Mutations in a minibinder against a Pseudomonas UTRA domain-containing protein

The target is a UTRA domain-containing protein from Pseudomonas.

Target sequence: GAAPPRPPNTPPLTPGFLQPPRPPPPPPRPPPPPGGGGPPGAWLAKRMGLEDSAPVYFLQRRRWVDERPVLIELIALDAGWCPGLLDHDLDTSLMSLLRERFGLQPTRCQLAMHPTALNAAQAEPLQLAPGSPALYLERLSYAEGQRVVEFDQEFWRPDALEIVLDAAYPGA

Starting binder: MSDEDDPNILDVEVIIYPFDTPEKLKLSMRAAAQQLSEMGTVKLAEVEVEDDGTIIIDVRMRRRRN

Here is the predicted structure of the unmutated complex.
């Protein structure tokens, strides 16, 4: 006899009340100059709710544990909210600087993550070969009034957490 | 109720897209936990899993003060 029919199409899980469309994979983009400013480009403008000509500050940071880079960050900030940011010491906590000097304190964030393969520009700062696996994580941060103030992209080594734990508990 | 008036409340939506191995899922869960711990302490969390395996975690946090 025929196999029993599949059950009827199961409705998808109800999206969460805060559930946005899934973000696309990060586009290929030229690396911004460190501490530089410029327009966001169409993809980033849409992500941040900006006009294509709006000024954006681009920052690139690496997190090191001992002599090993564990992740890189690509940070885009709406320059309209933090005019003159580049005149400050950016080696300190950026979150503290934004809060204390510019009054920017997010009230809502979206974190999204998926696996990726690093391109050459992403792999080199992590001391990895192009094509190496990585965890991609992005964060959109919203201030009151639902305005996006920061878009942060992070590329993590697959062993980043092991490196951090080994450094915290040496000899284990 | 008072959460809507509390300036130290931060709402976070975590989206973990499907992974093809348990090791990659573990890494993603640990990265999410690390991110949240740097933001503050969890007050409430709700977890949903979509049909394609995407995990959605809606978290209400009390942010860390400097």
């Amino acid at each position: 006899g025929a196999a029993p029919p599949r059950p009827p199409n199961t409705p998808p899980l109800t999206p969460g009340f805060l559930q946005p469309p899934r973000p696309p994979p990060p586009p290929p983009r030229p690396p911004p100059p460190p501490g530089g400013g410029g327009p966001p480009g169409a993809w980033l403008a849409k992500r941040m709710g900006l006009e294509d000509s709006a000024p954006v500050y681009f920052l690139q940071r690496r997190r090191w544990v001992d002599e090993r880079p564990v992740l890189i960050e690509l940070i885009a900030l709406d320059a309209g909210w933090c005019p003159g940011l580049l005149d400050h010491d950016l080696d300190t906590s950026l979150m503290s600087l934004l809060r204390e000097r510019f009054g920017l304190q997010p009230t809502r964030c979206q974190l999204a993550m998926h696996p990726t393969a690093l391109n050459a520009a992403q792999a080199e700062p992590l001391q990895l070969a192009p094509g190496s696996p990585a965890l991609y994580l992005e964060r959109l941060s919203y201030a009151e009034g639902q305005r996006v103030v920061e878009f942060d992209q992070e590329f993590w080594r697959p062993d980043a957490l092991e490196i951090v734990l080994d450094a915290a508990y040496p000899g284990a | 109720m008072s959460d809507e008036d509390d300036p130290n409340i931060l709402d976070v939506e975590v989206i973990i897209y499907p992974f093809d191995t348990p090791e990659k899922l573990k890494l993603s869960m640990r990265a999410a936990a690390q991110q949240l711990s740097e933001m503050g302490t969890v007050k409430l969390a709700e977890v949903e899993v979509e049909d394609d395996g995407t995990i959605i975690i809606d978290v209400r946090m009390r942010r860390r003060r400097n």

Nothing here is measured; all structures and effects on binding are computed predictions.

The first candidate changes glutamine 34 to tyrosine and glutamate 38 to glutamine in the binder's helix. Gln34 rests on the target's Trp156, and Glu38 forms a salt bridge with its Arg63. Together the mutations improve predicted binding, and this becomes the working design. Tyr34 keeps Trp156, hydrogen-bonds to Arg63 and reaches the target's Leu161, Val164 and Leu165. Covering that hydrophobic patch probably outweighs the lost salt bridge.

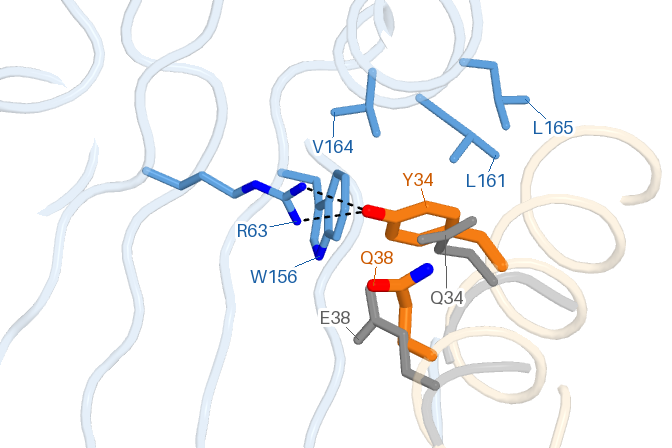
Glutamine 34 to tyrosine and glutamate 38 to glutamine (old side chains gray, new orange), with target Arg63, Trp156 and Leu165 in blue. Throughout, dashed lines are the polar contacts of just the one model drawn; a bond that most other predictions lack is treated as absent in the text.

Next, the binder's first strand takes aspartate 11 to methionine and valine 12 to glycine. Asp11 pairs backbone to backbone with target Thr107 and Cys109, and Val12 lies against Cys109. Set against the working design, predicted binding is far inferior. No reliable pose emerges, perhaps because glycine removes packing and loosens the strand.

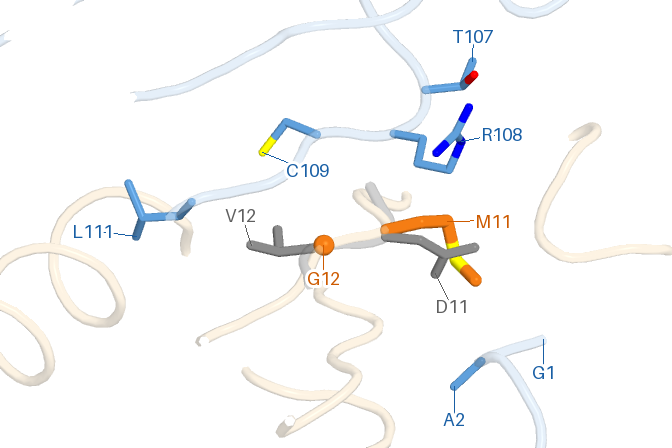
Aspartate 11 to methionine and valine 12 to glycine, overlaid on the earlier pose beside target Thr107 and Cys109.

Glutamate 13 to glutamine comes with alanine 31 to glycine. Glu13 pairs with the target's strand and hydrogen-bonds to its Gln110, while helical Ala31 grazes its Met113, Leu135 and Leu161. The modelled grip is tighter, and both mutations are kept. The binder shifts: Gln13 reaches target Phe17, and Val12 and Met39 meet target Leu111. This reseating may explain the gain.

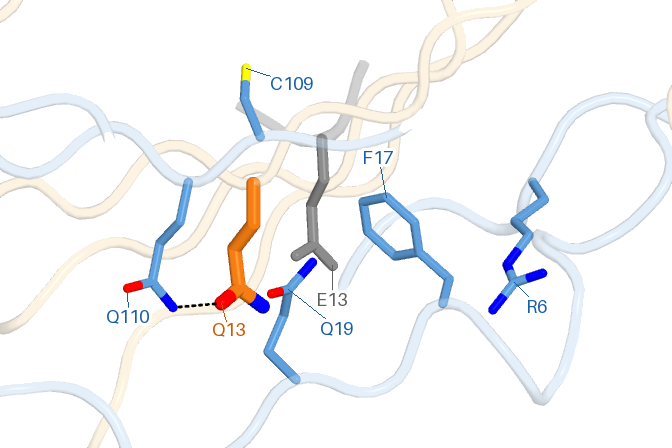
Glutamate 13 to glutamine, near target Phe17 and Gln110.

The following candidate returns glutamine 13 to glutamate and changes lysine 24 to glycine in the helix, where the old residues touch target Phe17 and Pro115 respectively. The pair is predicted to improve binding and is carried forward. The Phe17 contact goes, Gly24 only brushes Pro115, and binder Gln35 regains target Leu111. These contacts do not readily explain the improvement.

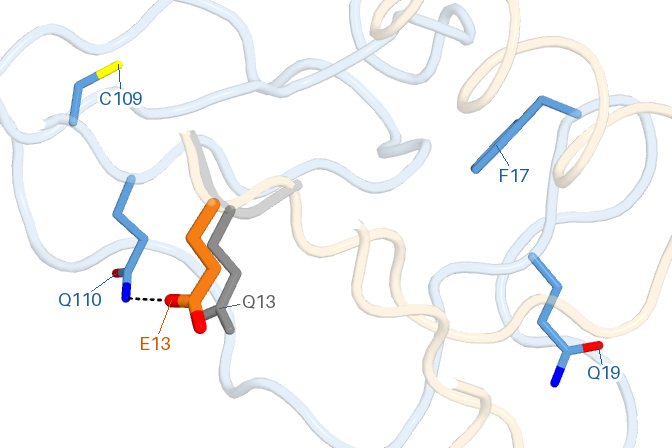
Glutamine 13 to glutamate, near target Phe17 and Gln110.

In the binder's loops come phenylalanine 19 to alanine and arginine 65 to leucine. Phe19 sits on target Pro115, and Arg65 has no lasting partner. Introduced together, they improve computed binding and join the working design. Ala19 still reaches Pro115, so the ring seems dispensable, but Leu65 makes no steady contact and the source of the gain is unclear.

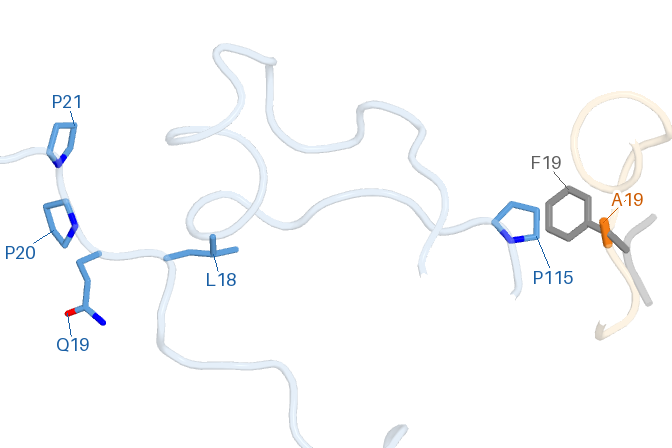
Phenylalanine 19 to alanine, beside target Pro20 and Pro115.

Aspartate 11 to glutamate, in the paired strand, accompanies tyrosine 34 to glutamate. Tyr34 bonds to target Arg63 and covers the patch around Trp156, now including Ala168. Predicted binding is inferior to the working design's. Glu11 preserves the backbone pairing, but Glu34 merely skims target Val164. The likely cost is exchanging an aromatic ring for a charge on a hydrophobic surface.

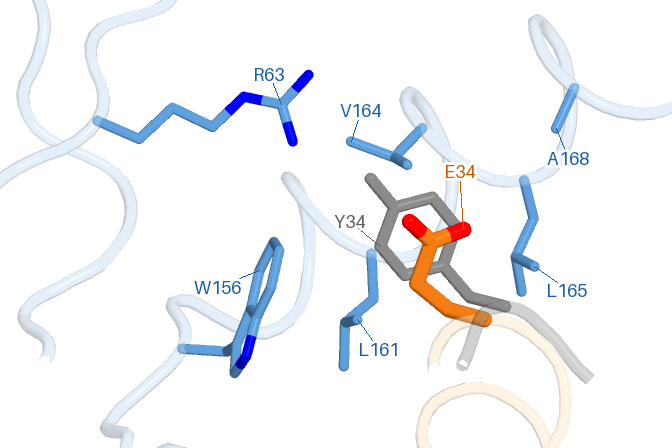
Tyrosine 34 to glutamate, with target Arg63, Trp156 and Val164.

Valine 12 to tyrosine and valine 14 to phenylalanine enlarge one face of the binder's strand. Val12 touches target Cys109 and Leu111, whereas Val14 hardly reaches Leu111 and Met113. The predicted grip is far looser. Both rings contact Leu111, but binder Met39 loses Cys109 and Leu111, suggesting that the bulk crowds the helix away.

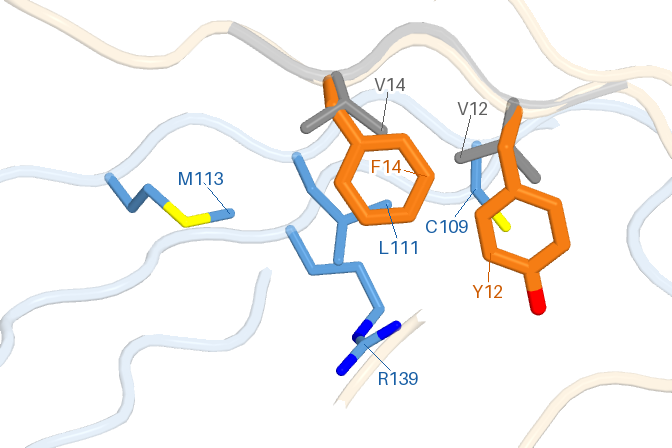
Valine 12 to tyrosine and valine 14 to phenylalanine in the new pose, with target Cys109 and Leu111.

Isoleucine 9 to alanine is paired with arginine 30 to proline. Strand residue Ile9 grazes target Thr107; helical Arg30 lies on target Leu165 and forms a salt bridge with Glu162. The pair is expected to impair binding severely. The model finds no convincing complex, plausibly because proline, lacking a backbone amide hydrogen, disrupts the helix.

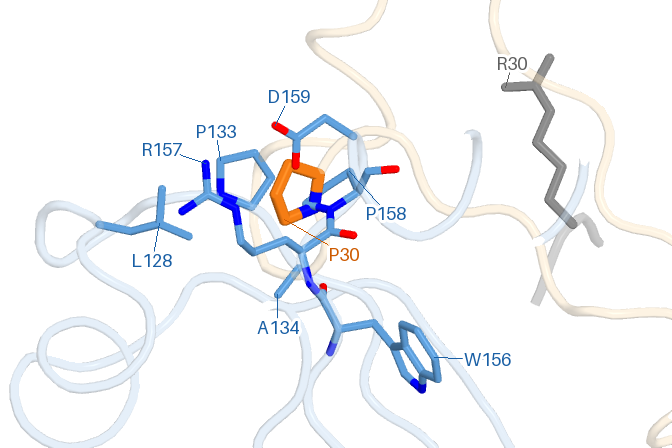
Arginine 30 to proline, overlaid on the earlier pose near target Trp156 and Pro158.

Valine 12 to aspartate and glutamate 13 to isoleucine alter the strand where it meets target Cys109, Gln110 and Leu111. In this binder they greatly impair predicted binding, leaving no trustworthy pose. Burying a carboxylate in valine's nonpolar site is probably costly, though isoleucine also cannot offer Gln110 a side-chain hydrogen bond.

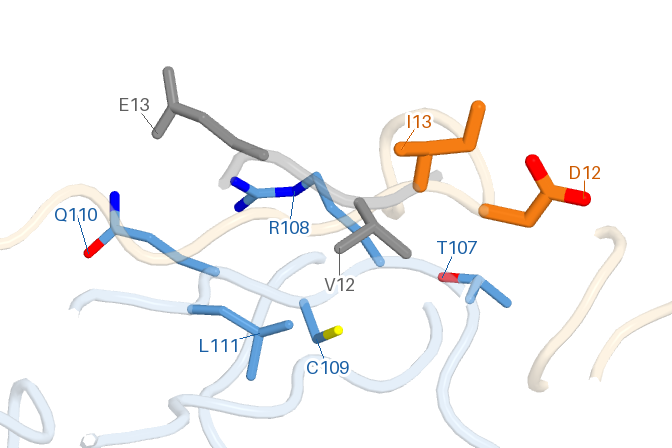
Valine 12 to aspartate and glutamate 13 to isoleucine, overlaid on the earlier pose beside target Cys109, Gln110 and Leu111.

Glutamate 13 to glutamine returns, now with arginine 30 to alanine, replacing the partners of target Gln110 and Glu162. Computed binding is about indistinguishable from that of the working design, which stays. Gln13 keeps Gln110 and adds target Phe17, while Ala30 touches target Leu161. Either the salt bridge matters little or the changes offset each other.

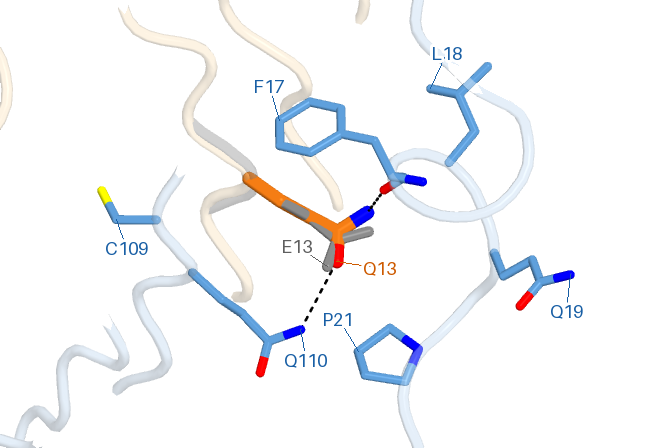
Glutamate 13 to glutamine in the new pose, with target Phe17 and Gln110.

The helix next takes serine 28 to isoleucine and methionine 39 to valine. Ser28 lightly touches target Met113, His114, Pro115 and Leu135, and Met39 leans on Cys109 and Leu111. The modelled grip is much looser. Ile28 presses against Met113 through Pro115, binder Tyr17 loses its backbone bond to Met113, and Val39 has no stable contact. Both crowding at 28 and shortening at 39 may contribute.

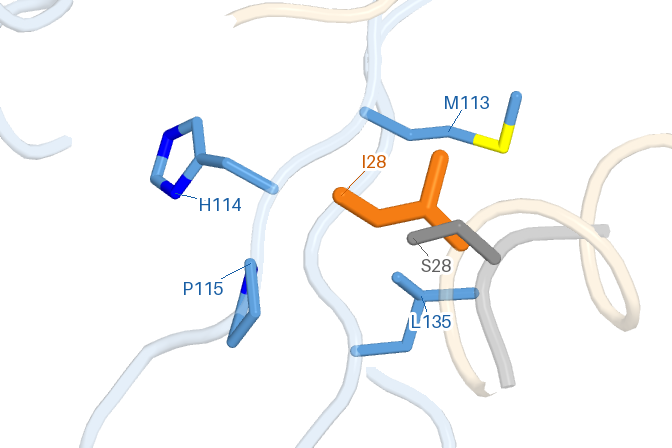
Serine 28 to isoleucine, with target Met113, His114 and Pro115.

Serine 37 to leucine and methionine 39 to aspartate replace helix residues resting on target Tyr169 and on Cys109 and Leu111, respectively. The prediction is a large loss of binding, with no dependable placement. A charge in methionine's hydrophobic site is the likelier cause, although the two are not separated.

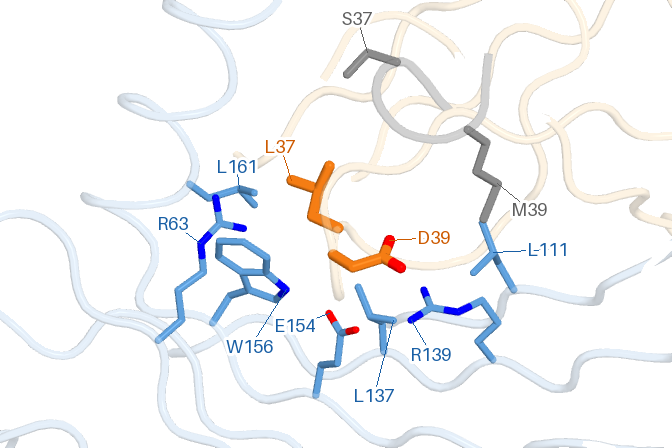
Serine 37 to leucine and methionine 39 to aspartate, overlaid on the earlier pose near target Leu111 and Trp156.

Isoleucine 16 to lysine, in the strand, and serine 28 to valine both alter residues at the edge of target Met113. Together they sharply impair computed binding, and no pose is credible. Lysine may bring charge into the packing between strand and helix, and branched valine may fit poorly at 28.

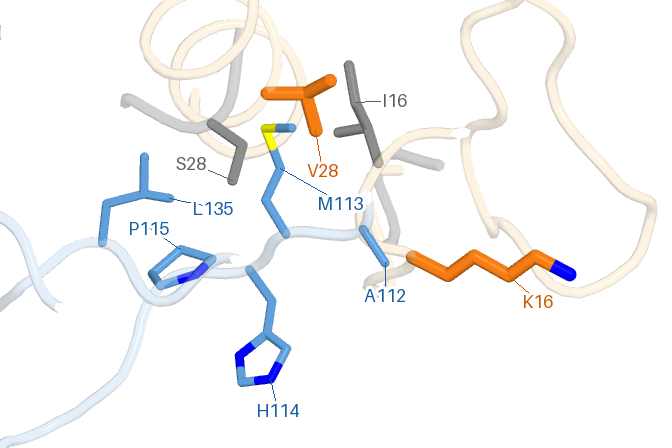
Isoleucine 16 to lysine and serine 28 to valine, overlaid on the earlier pose beside target Met113 and Pro115.

Glycine 31 to phenylalanine and alanine 33 to methionine add bulk to the helix. Gly31 skims target Met113, Leu135 and Leu161, and Ala33 makes a backbone hydrogen bond to Tyr169. Predicted binding roughly matches the working design's, so neither is kept. Phe31 nestles against target Leu135, Trp156 and Leu161, but the Tyr169 bond and binder Tyr34's bond to Arg63 disappear, possibly cancelling the benefit.

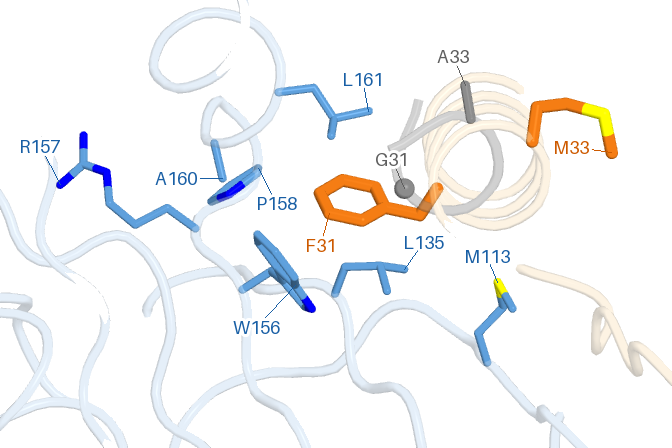
Glycine 31 to phenylalanine and alanine 33 to methionine, with target Leu135, Trp156 and Leu161.

Aspartate 11 to alanine, in the paired strand, comes with leucine 27 to arginine. Helical Leu27 sits among target Leu135, Pro158 and Leu161. The computed grip is looser than before. Ala11 retains the backbone bonds, whereas Arg27 keeps only Pro158, so lost hydrophobic packing seems responsible.

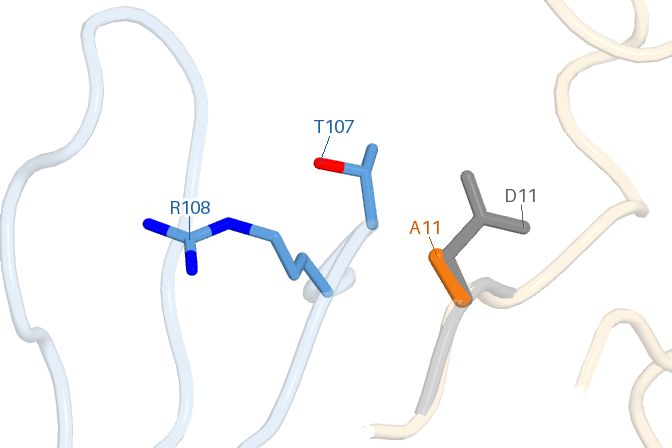
Aspartate 11 to alanine in the new pose, with target Thr107 and Arg108.

Glutamate 13 to glutamine is also combined with serine 28 to leucine. Glu13 bonds to target Gln110, and Ser28 brushes the stretch from Met113 to Pro115. The pair is expected to impair binding. Gln13 adds target Leu18 and Leu28 settles on that stretch, but binder Ala19 loses Pro115 and Val12 loses Leu111. Since Gln13 is tolerated in other candidates, I suspect the bulk at 28.

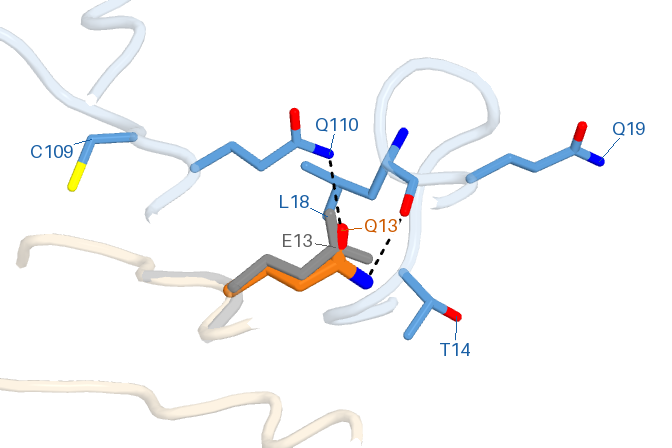
Glutamate 13 to glutamine in the new pose, with target Leu18 and Gln110.

The best design overall is the fifth candidate, predicted to bind far better than the start. It carries Ala19, Gly24, Gly31, Tyr34, Gln38 and Leu65.

Final binder: MSDEDDPNILDVEVIIYPADTPEGLKLSMRGAAYQLSQMGTVKLAEVEVEDDGTIIIDVRMRRRLN

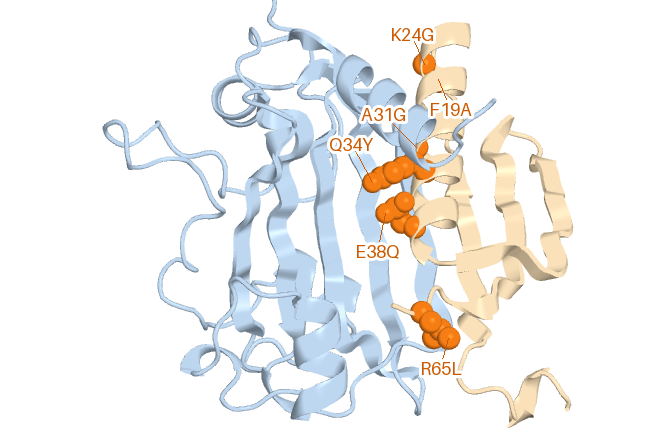
The final complex, with the target pale blue, the binder pale orange and side chains that differ from the start as orange spheres.

The predictions favor a binder whose residues 11 to 17 pair through their backbone with the target's Thr107 to Met113. Valines suit positions 12 and 14, and either glutamate or glutamine serves at 13. On the helix, they favor hydrophobic Leu27 against target Leu135 and Leu161, aromatic Tyr34 across Trp156 and its neighboring helix, long nonpolar Met39 against Cys109 and Leu111, and a small residue at 28. Small side chains suffice at 19 and 24, and position 31 appears to accept either glycine or a ring.

Because the mutations come in pairs, these assignments are inferences. With that caution, the predictions disfavor charge at binder positions 12, 16, 27, 34 and 39, glycine at 12, aromatics together at 12 and 14, larger hydrophobic residues at 28, and proline within the helix.